# Designing an antibody Fv against a Methylobacterium glyoxalase

The most distinctive residue at this site is a tyrosine, set between a glycine and a proline in a loop that also carries an aspartate. Nearby runs a strand rich in valine and isoleucine. The target is a glyoxalase from Methylobacterium sp. Leaf86, possibly just one domain of it, and the binder is an antibody Fv.

Target sequence: MNGDVGSTGGAILDHIEFAVADAERSRRFYEGALGSLGISVVIRLGPERSRTGGTRYGMGQDGYPRIWFHDGEAPGTPIHLALATSKRDIVNAFHRAALAAGGIDNGAPGIREQYHPSYYAAFVRDPDGNNIEVVCQVSN

Starting Fv: VH: QVQLVQSGAEVKKPGSSVKVSCKASGGTFKNDYISWVRQAPGQGLEWMGGIFLIFGIANYAQKFQGRVTITADESTSTAYMELSSLRSEDTAVYYCARSRNRKTFGVPYYWGRGTLVTVSS VL: DIQMTQSPSTLSASVGDRVTITCRASEGILDYLAWYQQKPGKAPKLLIYKASNLQSGVPSRFSGSRSGTEFTLTISSLQPDDFATYYCQQSYNGLLTFGGGTKVEIK

In silico complex, binder last:
């Protein structure tokens, strides 16, 4: 049994990984779109070091790769991924940056009252059709 | 308590290689990012690279790309740094270090005592 | 690699002085910056992480702050134990870089 009491920050997800049609295209999109969240590429694995023979990227904050994508196999059915923030300004910045990076608008920043009065979110489709959401749930 | 025990001092000739070990005790070895940081006499700290133990993947500073190899052996809880094509300016104390927890990932907290590597003709 | 420019390189101060050390990042790193203290012959000791969070066991006279790409370590009232060399270190993108260091010497 380990003696390390350190927490993974309380999060239930340590990391996720999904297939994309073109890893470089996805890298350009996500580096552009997620900058306001402090997320950047922290590791790249070339074809010789990937299961699929494609390129594999890991992105995250603080140098820990939490969001992974790779090519060299067919993408799955599009997923919905929601990333949390404590500031509505970051939701706004995400939406602007993701559209500028070539994403497709899927919901402008705003309150989603059907969820609850403080649910402030924006949605953009990535190059493979995945629905990328950034949400702030902090009361304003 | 987490401790990092490094291999002993080495004297090397120019053109050779050195492999420094860093044995971890306490805590869970696989959950760490192990960094290697060197310090030449009278100089500042210089990060060389690190290894994501969970993934078995190393990152390297651009300055050392092609000369440094960082590896780990989970069965012995030991990380290694190998520096090749040694020059006199590689004379330094070489430290291994790891973060305290996942929230401070990439922030060296536990440090070995250092390994002096002297490169002389 | 992100460059960290630390100043001053050497600082003379007396016990009780307020000491300020700065680091400037060559590009945006948000708050992913740490501060270390190092005494001769010893490994560095973490003081501040994530720009402004005091590591447990570190005296409250140490504090950190950020303005854009400029980061500041402050010692509010210098003590004899604080004569040491200080380093900043960024951790934004998995390629760590240290500043050049600031040696704090007795005046």
């Amino acid at each position: 049994m380990n003696g390390d009491v350190g927490s993974t920050g309380g999060a239930i997800l340590d990391h996720i990984e999904f297939a994309v049609a073109d890893a470089e295209r996805s890298r350009r999109f996500y580096e552009g779109a997620l900058g306001s969240l402090g997320i950047s590429v922290v590791i790249r694995l070339g074809p010789e070091r990937s299961r699929t023979g494609g390129t594999r990227y890991g992105m995250g904050q603080d140098g820990y790769p939490r969001i992974w994508f790779h090519d060299g196999e067919a993408p799955g059915t599009p997923i919905h991924l929601a990333l949390a923030t404590s500031k509505r300004d970051i939701v706004n910045a995400f939406h602007r940056a993701a559209l500028a990076a070539g994403g497709i608008d899927n919901g402008a920043p705003g309150i989603r009252e059907q969820y609850h009065p403080s649910y402030y979110a924006a949605f953009v489709r990535d190059p493979d059709g995945n629905n990328i959401e950034v949400v702030c749930q902090v009361s304003n | 308590q987490v401790q990092l025990v490094q291999s002993g001092a080495e004297v090397k000739k120019p053109g050779s290689s050195v492999k420094v070990s860093c044995k971890a005790s306490g805590g869970t070895f696989k959950n760490d990012y192990i960094s290697w940081v060197r310090q030449a006499p009278g100089q500042g700290l210089e990060w060389m690279g690190g290894i994501f133990l969970i993934f078995g993947i190393a990152n390297y500073a651009q300055k050392f790309q092609g000369r440094v190899t960082i590896t780990a052996d989970e069965s012995t809880s030991t990380a290694y740094m190998e520096l090749s094509s040694l020059r006199s300016e590689d004379t330094a104390v070489y430290y291994c270090a790891r973060s305290r927890n996942r929230k401070t990932f990439g922030v060296p907290y536990y440090w070995g005592r250092g390994t002096l590597v002297t490169v002389s003709s | 690699d992100i460059q960290m420019t630390q100043s001053p390189s050497t600082l003379s101060a007396s016990v009780g002085d307020r000491v300020t050390i700065t680091c400037r990042a060559s590009e945006g790193i948000l708050d992913y910056l740490a501060w270390y203290q190092q005494k001769p012959g010893k490994a560095p000791k973490l003081l501040i992480y994530k720009a402004s969070n005091l590591q447990s066991g570190v005296p409250s006279r140490f504090s950190g702050s950020r303005s854009g790409t400029e980061f500041t370590l402050t010692i509010s009232s210098l003590q004899p134990d604080d004569f040491a060399t200080y380093y900043c270190q960024q951790s934004y993108n998995g390629l760590l870089t240290f500043g050049g260091g600031t040696k704090v010497e007795i005046k």

All structures and outcomes here are computed, with a model's interface score standing in for measured binding. Numbering is sequential along each chain, so it differs from standard antibody schemes. The starting Fv, which the model cannot place reliably on the target, serves as the first running best.

## 1. Heavy-chain I57V and R102Y

Heavy-chain I57V in CDR-H2 with R102Y in CDR-H3 is inferior to the start by the score. The first swap trims a methyl group, and the second trades a positive charge for an aromatic ring. Neither design has a dependable pose, so contacts cannot explain the drop. The start remains the running best.

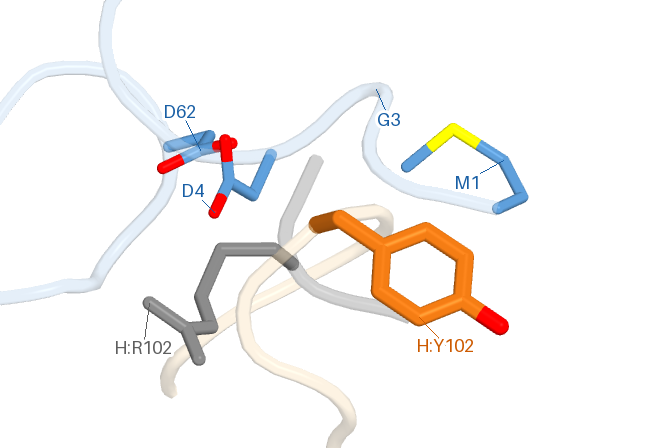
Heavy-chain R102Y near target M1, G3, D4 and D62, with the old binder laid onto the new pose (old side chain gray, new orange, target blue). The close-ups each come from a single predicted structure, whose polar contacts are dashed; the discussion ignores those that don't recur across predictions.

## 2. Heavy-chain N31D and I57V

Heavy-chain N31D in CDR-H1, paired with I57V, is far superior by the score, and both swaps carry forward. A credible pose now emerges. Heavy-chain V57 rests against target I43 and L45, a natural hydrophobic match, while the newly acidic D31 only grazes target G6.

It is tempting to credit the valine, but it also appears in round 1, and neither swap is tested alone. The gain belongs to the pair.

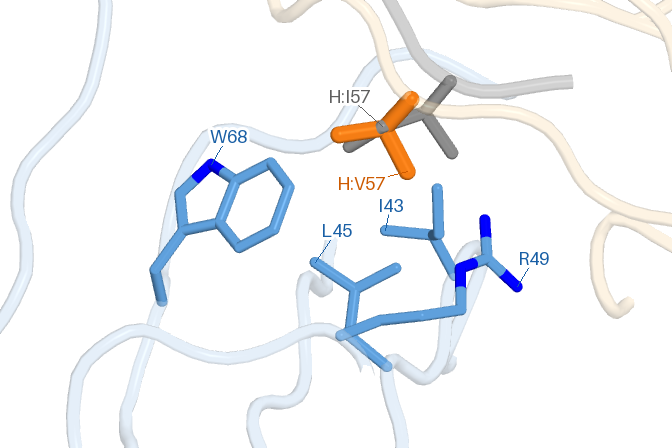
Heavy-chain I57V with target I43, L45, R49 and W68.

## 3. Heavy-chain F52L and I54M

With heavy-chain F52L and I54M, both in CDR-H2, the design is far inferior to the running best by the score. Beforehand, F52 lies against target I43 and P65, and I54 brushes target Y64. Afterwards the model cannot settle on a placement. Both replacements are still hydrophobic, so shape or flexibility may be the problem. The pair is dropped.

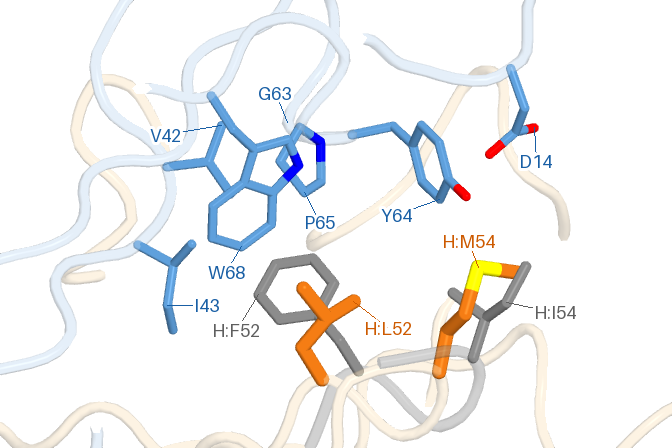
Heavy-chain F52L and I54M with target D14, V42, I43, G63, Y64, P65 and W68.

## 4. Heavy-chain D31T and light-chain Y32W

The score rates heavy-chain D31T plus light-chain Y32W far inferior, and neither is kept. D31 has only its faint contact with target G6 to lose. Y32, in CDR-L1, does more: it nestles against target G38 and D62 and hydrogen bonds to their backbones.

Tryptophan is bulkier and lacks the hydroxyl, which could explain why the pose becomes unreliable. Removing the charge at heavy-chain 31 may also contribute.

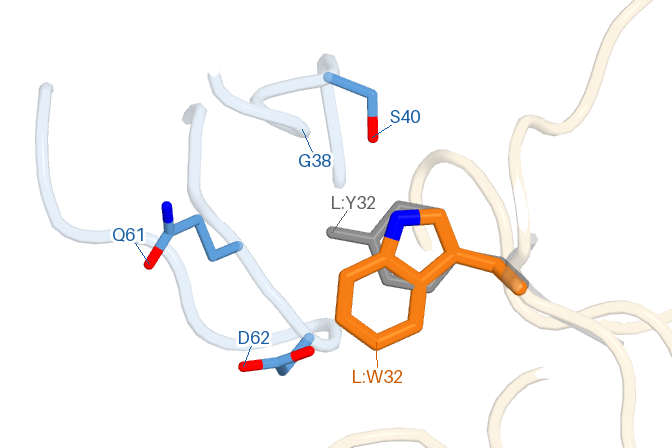
Light-chain Y32W, laid onto the earlier pose, with target G38, S40, Q61 and D62.

## 5. Light-chain N93S and G94T

Light-chain N93S and G94T, neighbours in CDR-L3, come out far inferior by the score. The original residues only skim V41 and V42 on the target strand, and the variant has no trustworthy pose. Such light contacts do not explain so large a fall, though a beta-branched threonine might restrict the loop. The running best stands.

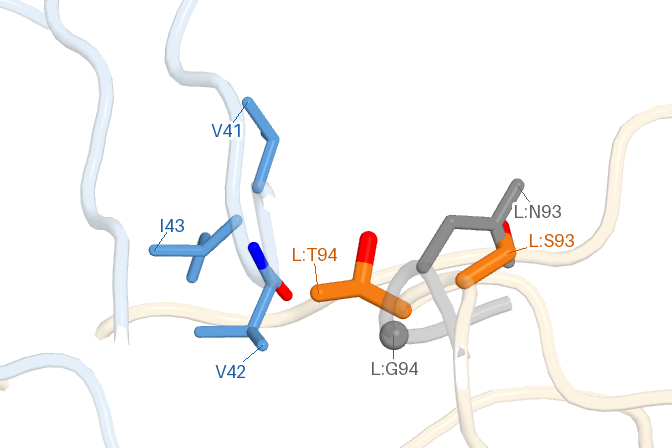
Light-chain N93S and G94T, laid onto the earlier pose, with target V41, V42 and I43.

## 6. Heavy-chain R102K and light-chain G94L

Heavy-chain R102K together with light-chain G94L is superior by the score and becomes the running best. Heavy-chain R102 forms a salt bridge with target D14, and both hydrogen bonds to and leans on target Y64, but it also sits near the like charge of target R66. Lysine preserves the useful interactions without that close approach.

Light-chain L94 turns a glancing contact into packing against target V42, I43 and G63, and adds a backbone-to-backbone hydrogen bond with V42. Its neighbour N93 now settles against V42 too. Less repulsion and better coverage of the hydrophobic strand are both plausible causes, and this round cannot separate them.

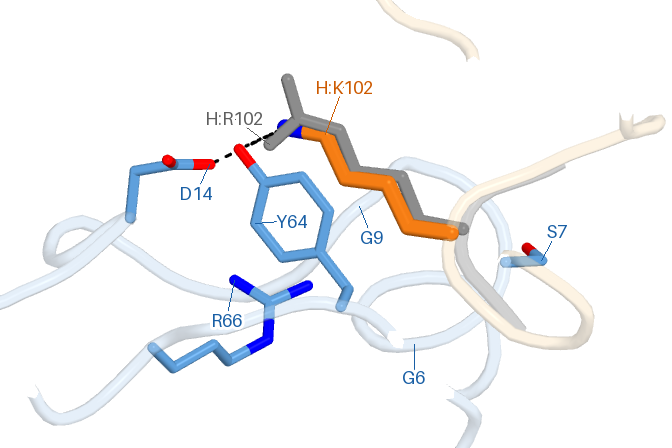
Heavy-chain R102K with target G6, S7, G9, D14, Y64 and R66.

## 7. Heavy-chain F105L and light-chain N93R

Combining heavy-chain F105L with light-chain N93R gives a design far inferior by the score. F105, in CDR-H3, covers target G63 and Y64 while its backbone hydrogen bonds to that of target D62. Light-chain N93 contacts target V42.

No convincing pose survives. Leucine may cover the loop less well than a flat ring, and a long, charged arginine may be unwelcome beside the valine. Both swaps are discarded.

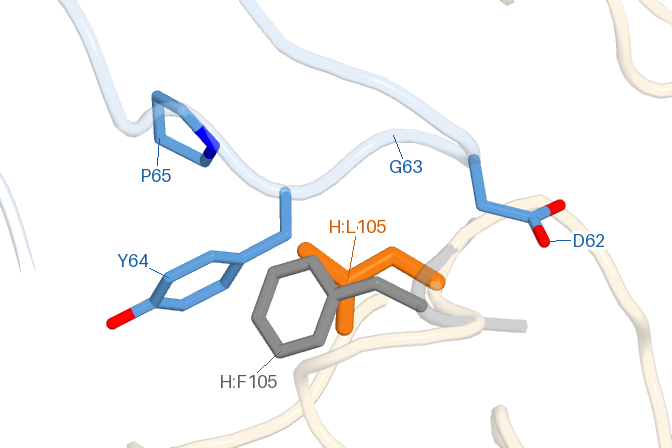
Heavy-chain F105L with target D62, G63, Y64 and P65.

## 8. Heavy-chain F52I and K103R

By the score, heavy-chain F52I with K103R is superior, and both join the running best. F52, which by now sits against target Y64 and P65, gives way to an isoleucine that only brushes I43 and P65. K103 contacts target S7, whereas R103 just reaches target D62. Heavy-chain V57 also loses its packing with target I43.

These thinner contacts do not explain the gain. An arginine near acidic D62 could be favorable, but no salt bridge appears between them.

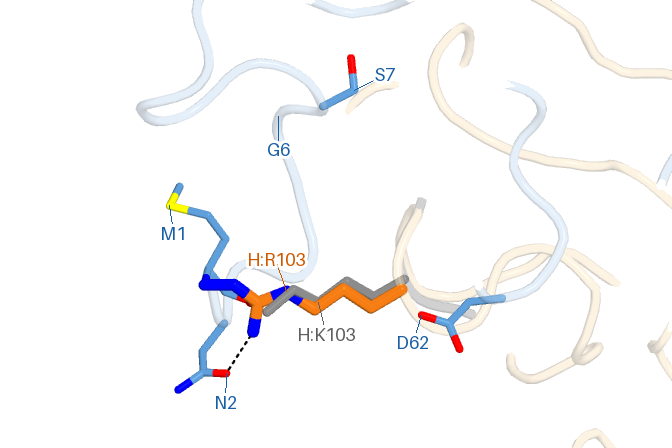
Heavy-chain K103R with target M1, N2, G6, S7 and D62.

## 9. Heavy-chain I52V and F55Y

Heavy-chain I52V and F55Y prove far inferior by the score and are not retained. I52 makes only light contact with target I43 and P65, but F55, also in CDR-H2, fits among target H15, Y64, P65 and W68.

The variant cannot be placed with confidence. An added hydroxyl may be hard to accommodate among those rings, although the shorter side chain at 52 could share the blame.

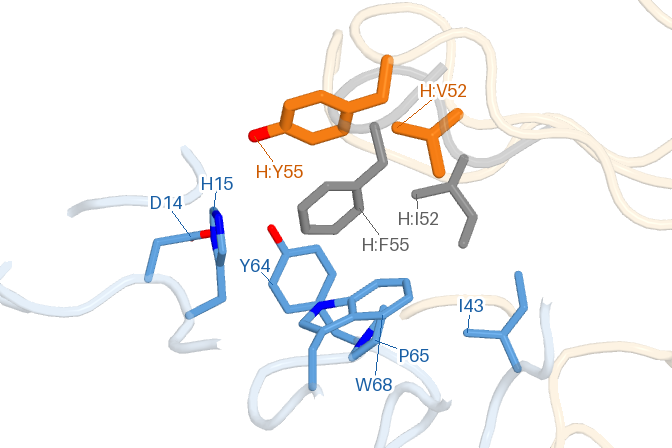
Heavy-chain I52V and F55Y, laid onto the earlier pose, with target D14, H15, I43, Y64, P65 and W68.

## 10. Heavy-chain F55I and light-chain L30R

For heavy-chain F55I with light-chain L30R, the result is far inferior by the score. I55 still reaches target W68 but gives up H15, Y64 and P65. In CDR-L1, R30 contacts target G38 just as leucine does.

Elsewhere, heavy-chain F105 picks up target P65, and light-chain Y92 loses its backbone hydrogen bond to target S40. The likeliest reading is that isoleucine cannot span the space a phenyl ring fills, though L30R is not cleared. The running best is unchanged.

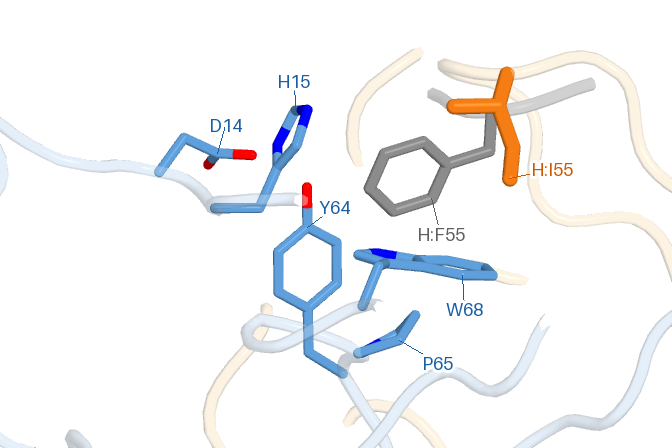
Heavy-chain F55I with target D14, H15, Y64, P65 and W68.

## 11. Heavy-chain G106K and light-chain Y32H

Heavy-chain G106K plus light-chain Y32H scores as far inferior, so both are set aside. G106, in CDR-H3, lies at the edge of contact with target D62 and G63, and light-chain Y32 makes its hydrogen bonds to the G38 and D62 backbones.

The modelled pose is no longer dependable. Lysine might seem a good partner for D62, but there may be no room for it. Histidine, meanwhile, is probably too short to reproduce the tyrosine's bonds.

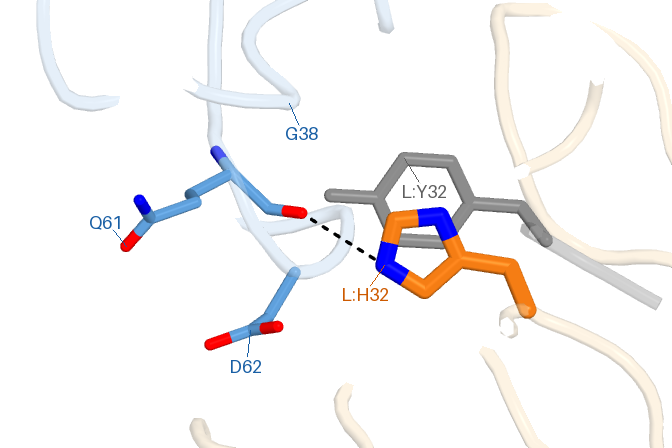
Light-chain Y32H with target G38, Q61 and D62.

## 12. Heavy-chain F55G and V57P

The heavy-chain pair F55G and V57P is far inferior by the score and goes no further. Glycine removes the ring that contacts target H15, Y64, P65 and W68. Proline replaces the valine resting on target L45 and constrains the CDR-H2 backbone. Either change could account for the lack of a reliable pose.

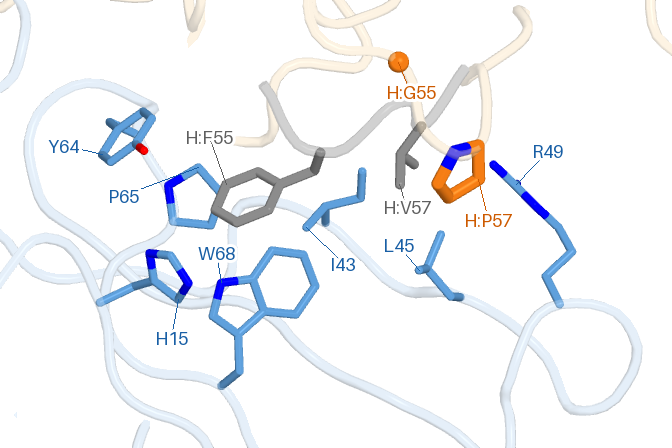
Heavy-chain F55G and V57P, laid onto the earlier pose, with target H15, I43, L45, R49, Y64, P65 and W68.

## 13. Heavy-chain N101G and Y110L

Heavy-chain N101G with Y110L, both in CDR-H3, is about level with the running best by the score. N101 just grazes target G3 and D4, and glycine loses even that. Position 110 makes no consistent target contact with either side chain. Both positions seem peripheral, and with no gain the swaps are not adopted.

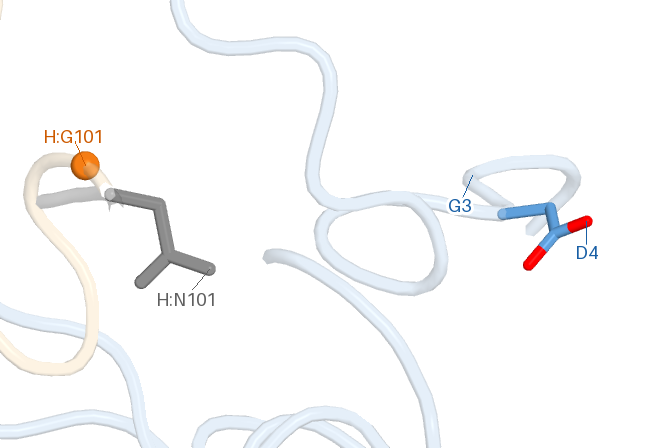
Heavy-chain N101G with target G3 and D4.

## 14. Heavy-chain K102Y and R103L

Swapping in heavy-chain K102Y and R103L leaves the design far inferior by the score. K102 supplies the salt bridge to target D14 plus a hydrogen bond and packing with Y64, and R103 lies near target D62. The variant has no credible pose.

Removing both positive charges beside these aspartates is a plausible cause. Tyrosine at 102 also features in the inferior variant of round 1, though it is never tested alone. The running best holds.

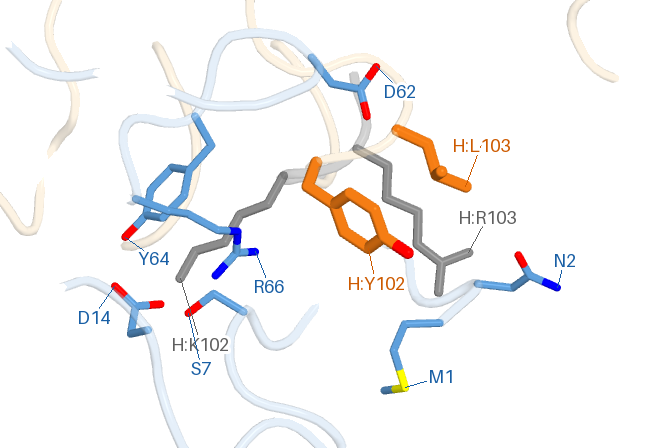
Heavy-chain K102Y and R103L, laid onto the earlier pose, with target M1, N2, S7, D14, D62, Y64 and R66.

## 15. Heavy-chain T28L and F55H

Heavy-chain T28L with F55H is inferior by the score and is not kept. Position 28, in CDR-H1, has no lasting target contact before or after. H55 retains packing with target H15, Y64 and W68 and adds a hydrogen bond to Y64, but loses P65.

The pose also shifts. Light-chain Y32 gains a hydrogen bond to target D62 but loses the one to the G38 backbone. Light-chain L30 leaves G38, and Y92 loses its backbone bond to target S40. The smaller, more polar ring may seat the Fv differently, at the light chain's expense.

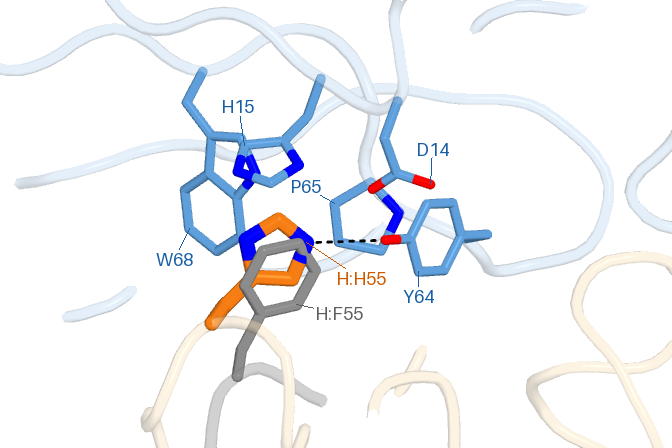
Heavy-chain F55H with target D14, H15, Y64, P65 and W68.

## The best design overall

The design from round 8 is the best of the run, far superior to the start by the score and with a confidently predicted interface. It carries heavy-chain N31D, F52I, I57V, R102K and K103R, and light-chain G94L.

Final Fv: VH: QVQLVQSGAEVKKPGSSVKVSCKASGGTFKDDYISWVRQAPGQGLEWMGGIILIFGVANYAQKFQGRVTITADESTSTAYMELSSLRSEDTAVYYCARSRNKRTFGVPYYWGRGTLVTVSS VL: DIQMTQSPSTLSASVGDRVTITCRASEGILDYLAWYQQKPGKAPKLLIYKASNLQSGVPSRFSGSRSGTEFTLTISSLQPDDFATYYCQQSYNLLLTFGGGTKVEIK

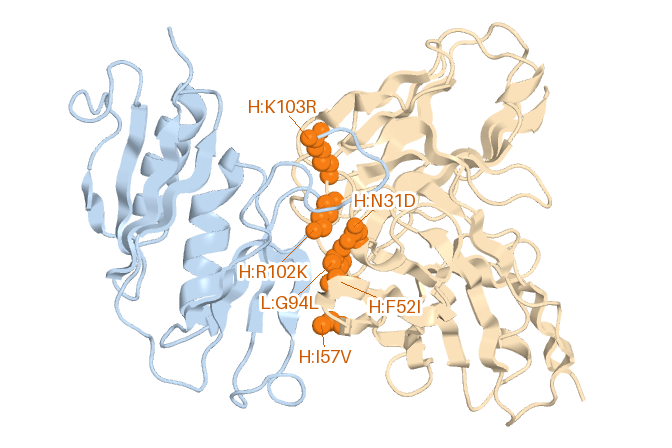
The final complex, with the target pale blue, the binder pale orange and side chains that differ from the start as orange spheres.

## What this target wants

The predictions favor surrounding target Y64, here with heavy-chain I54, F55, K102 and F105. Phenylalanine is preferred at heavy-chain 55, where it also meets target H15, P65 and W68, and at 105, over target G63. Heavy-chain 102 suits a lysine that pairs with target D14 while staying clear of R66. Target D62 takes a salt bridge from light-chain K50 and backbone hydrogen bonds from heavy-chain F105 and light-chain Y32, a tyrosine that also bridges to target G38.

Along the target strand, the predictions favor aliphatic side chains, with light-chain L94 at V42 and heavy-chain V57 at L45. Backbone hydrogen bonds support them, from light-chain Y92 and L94 to target S40 and V42, and from heavy-chain A58 to target R49.

Since every round pairs two swaps, the warnings about single positions are inferences. The predictions argue against replacing heavy-chain F55, F105 or light-chain Y32, even with similar residues, and against removing the positive charges at heavy-chain 102 and 103. Heavy-chain 101 and 110 appear to leave more freedom.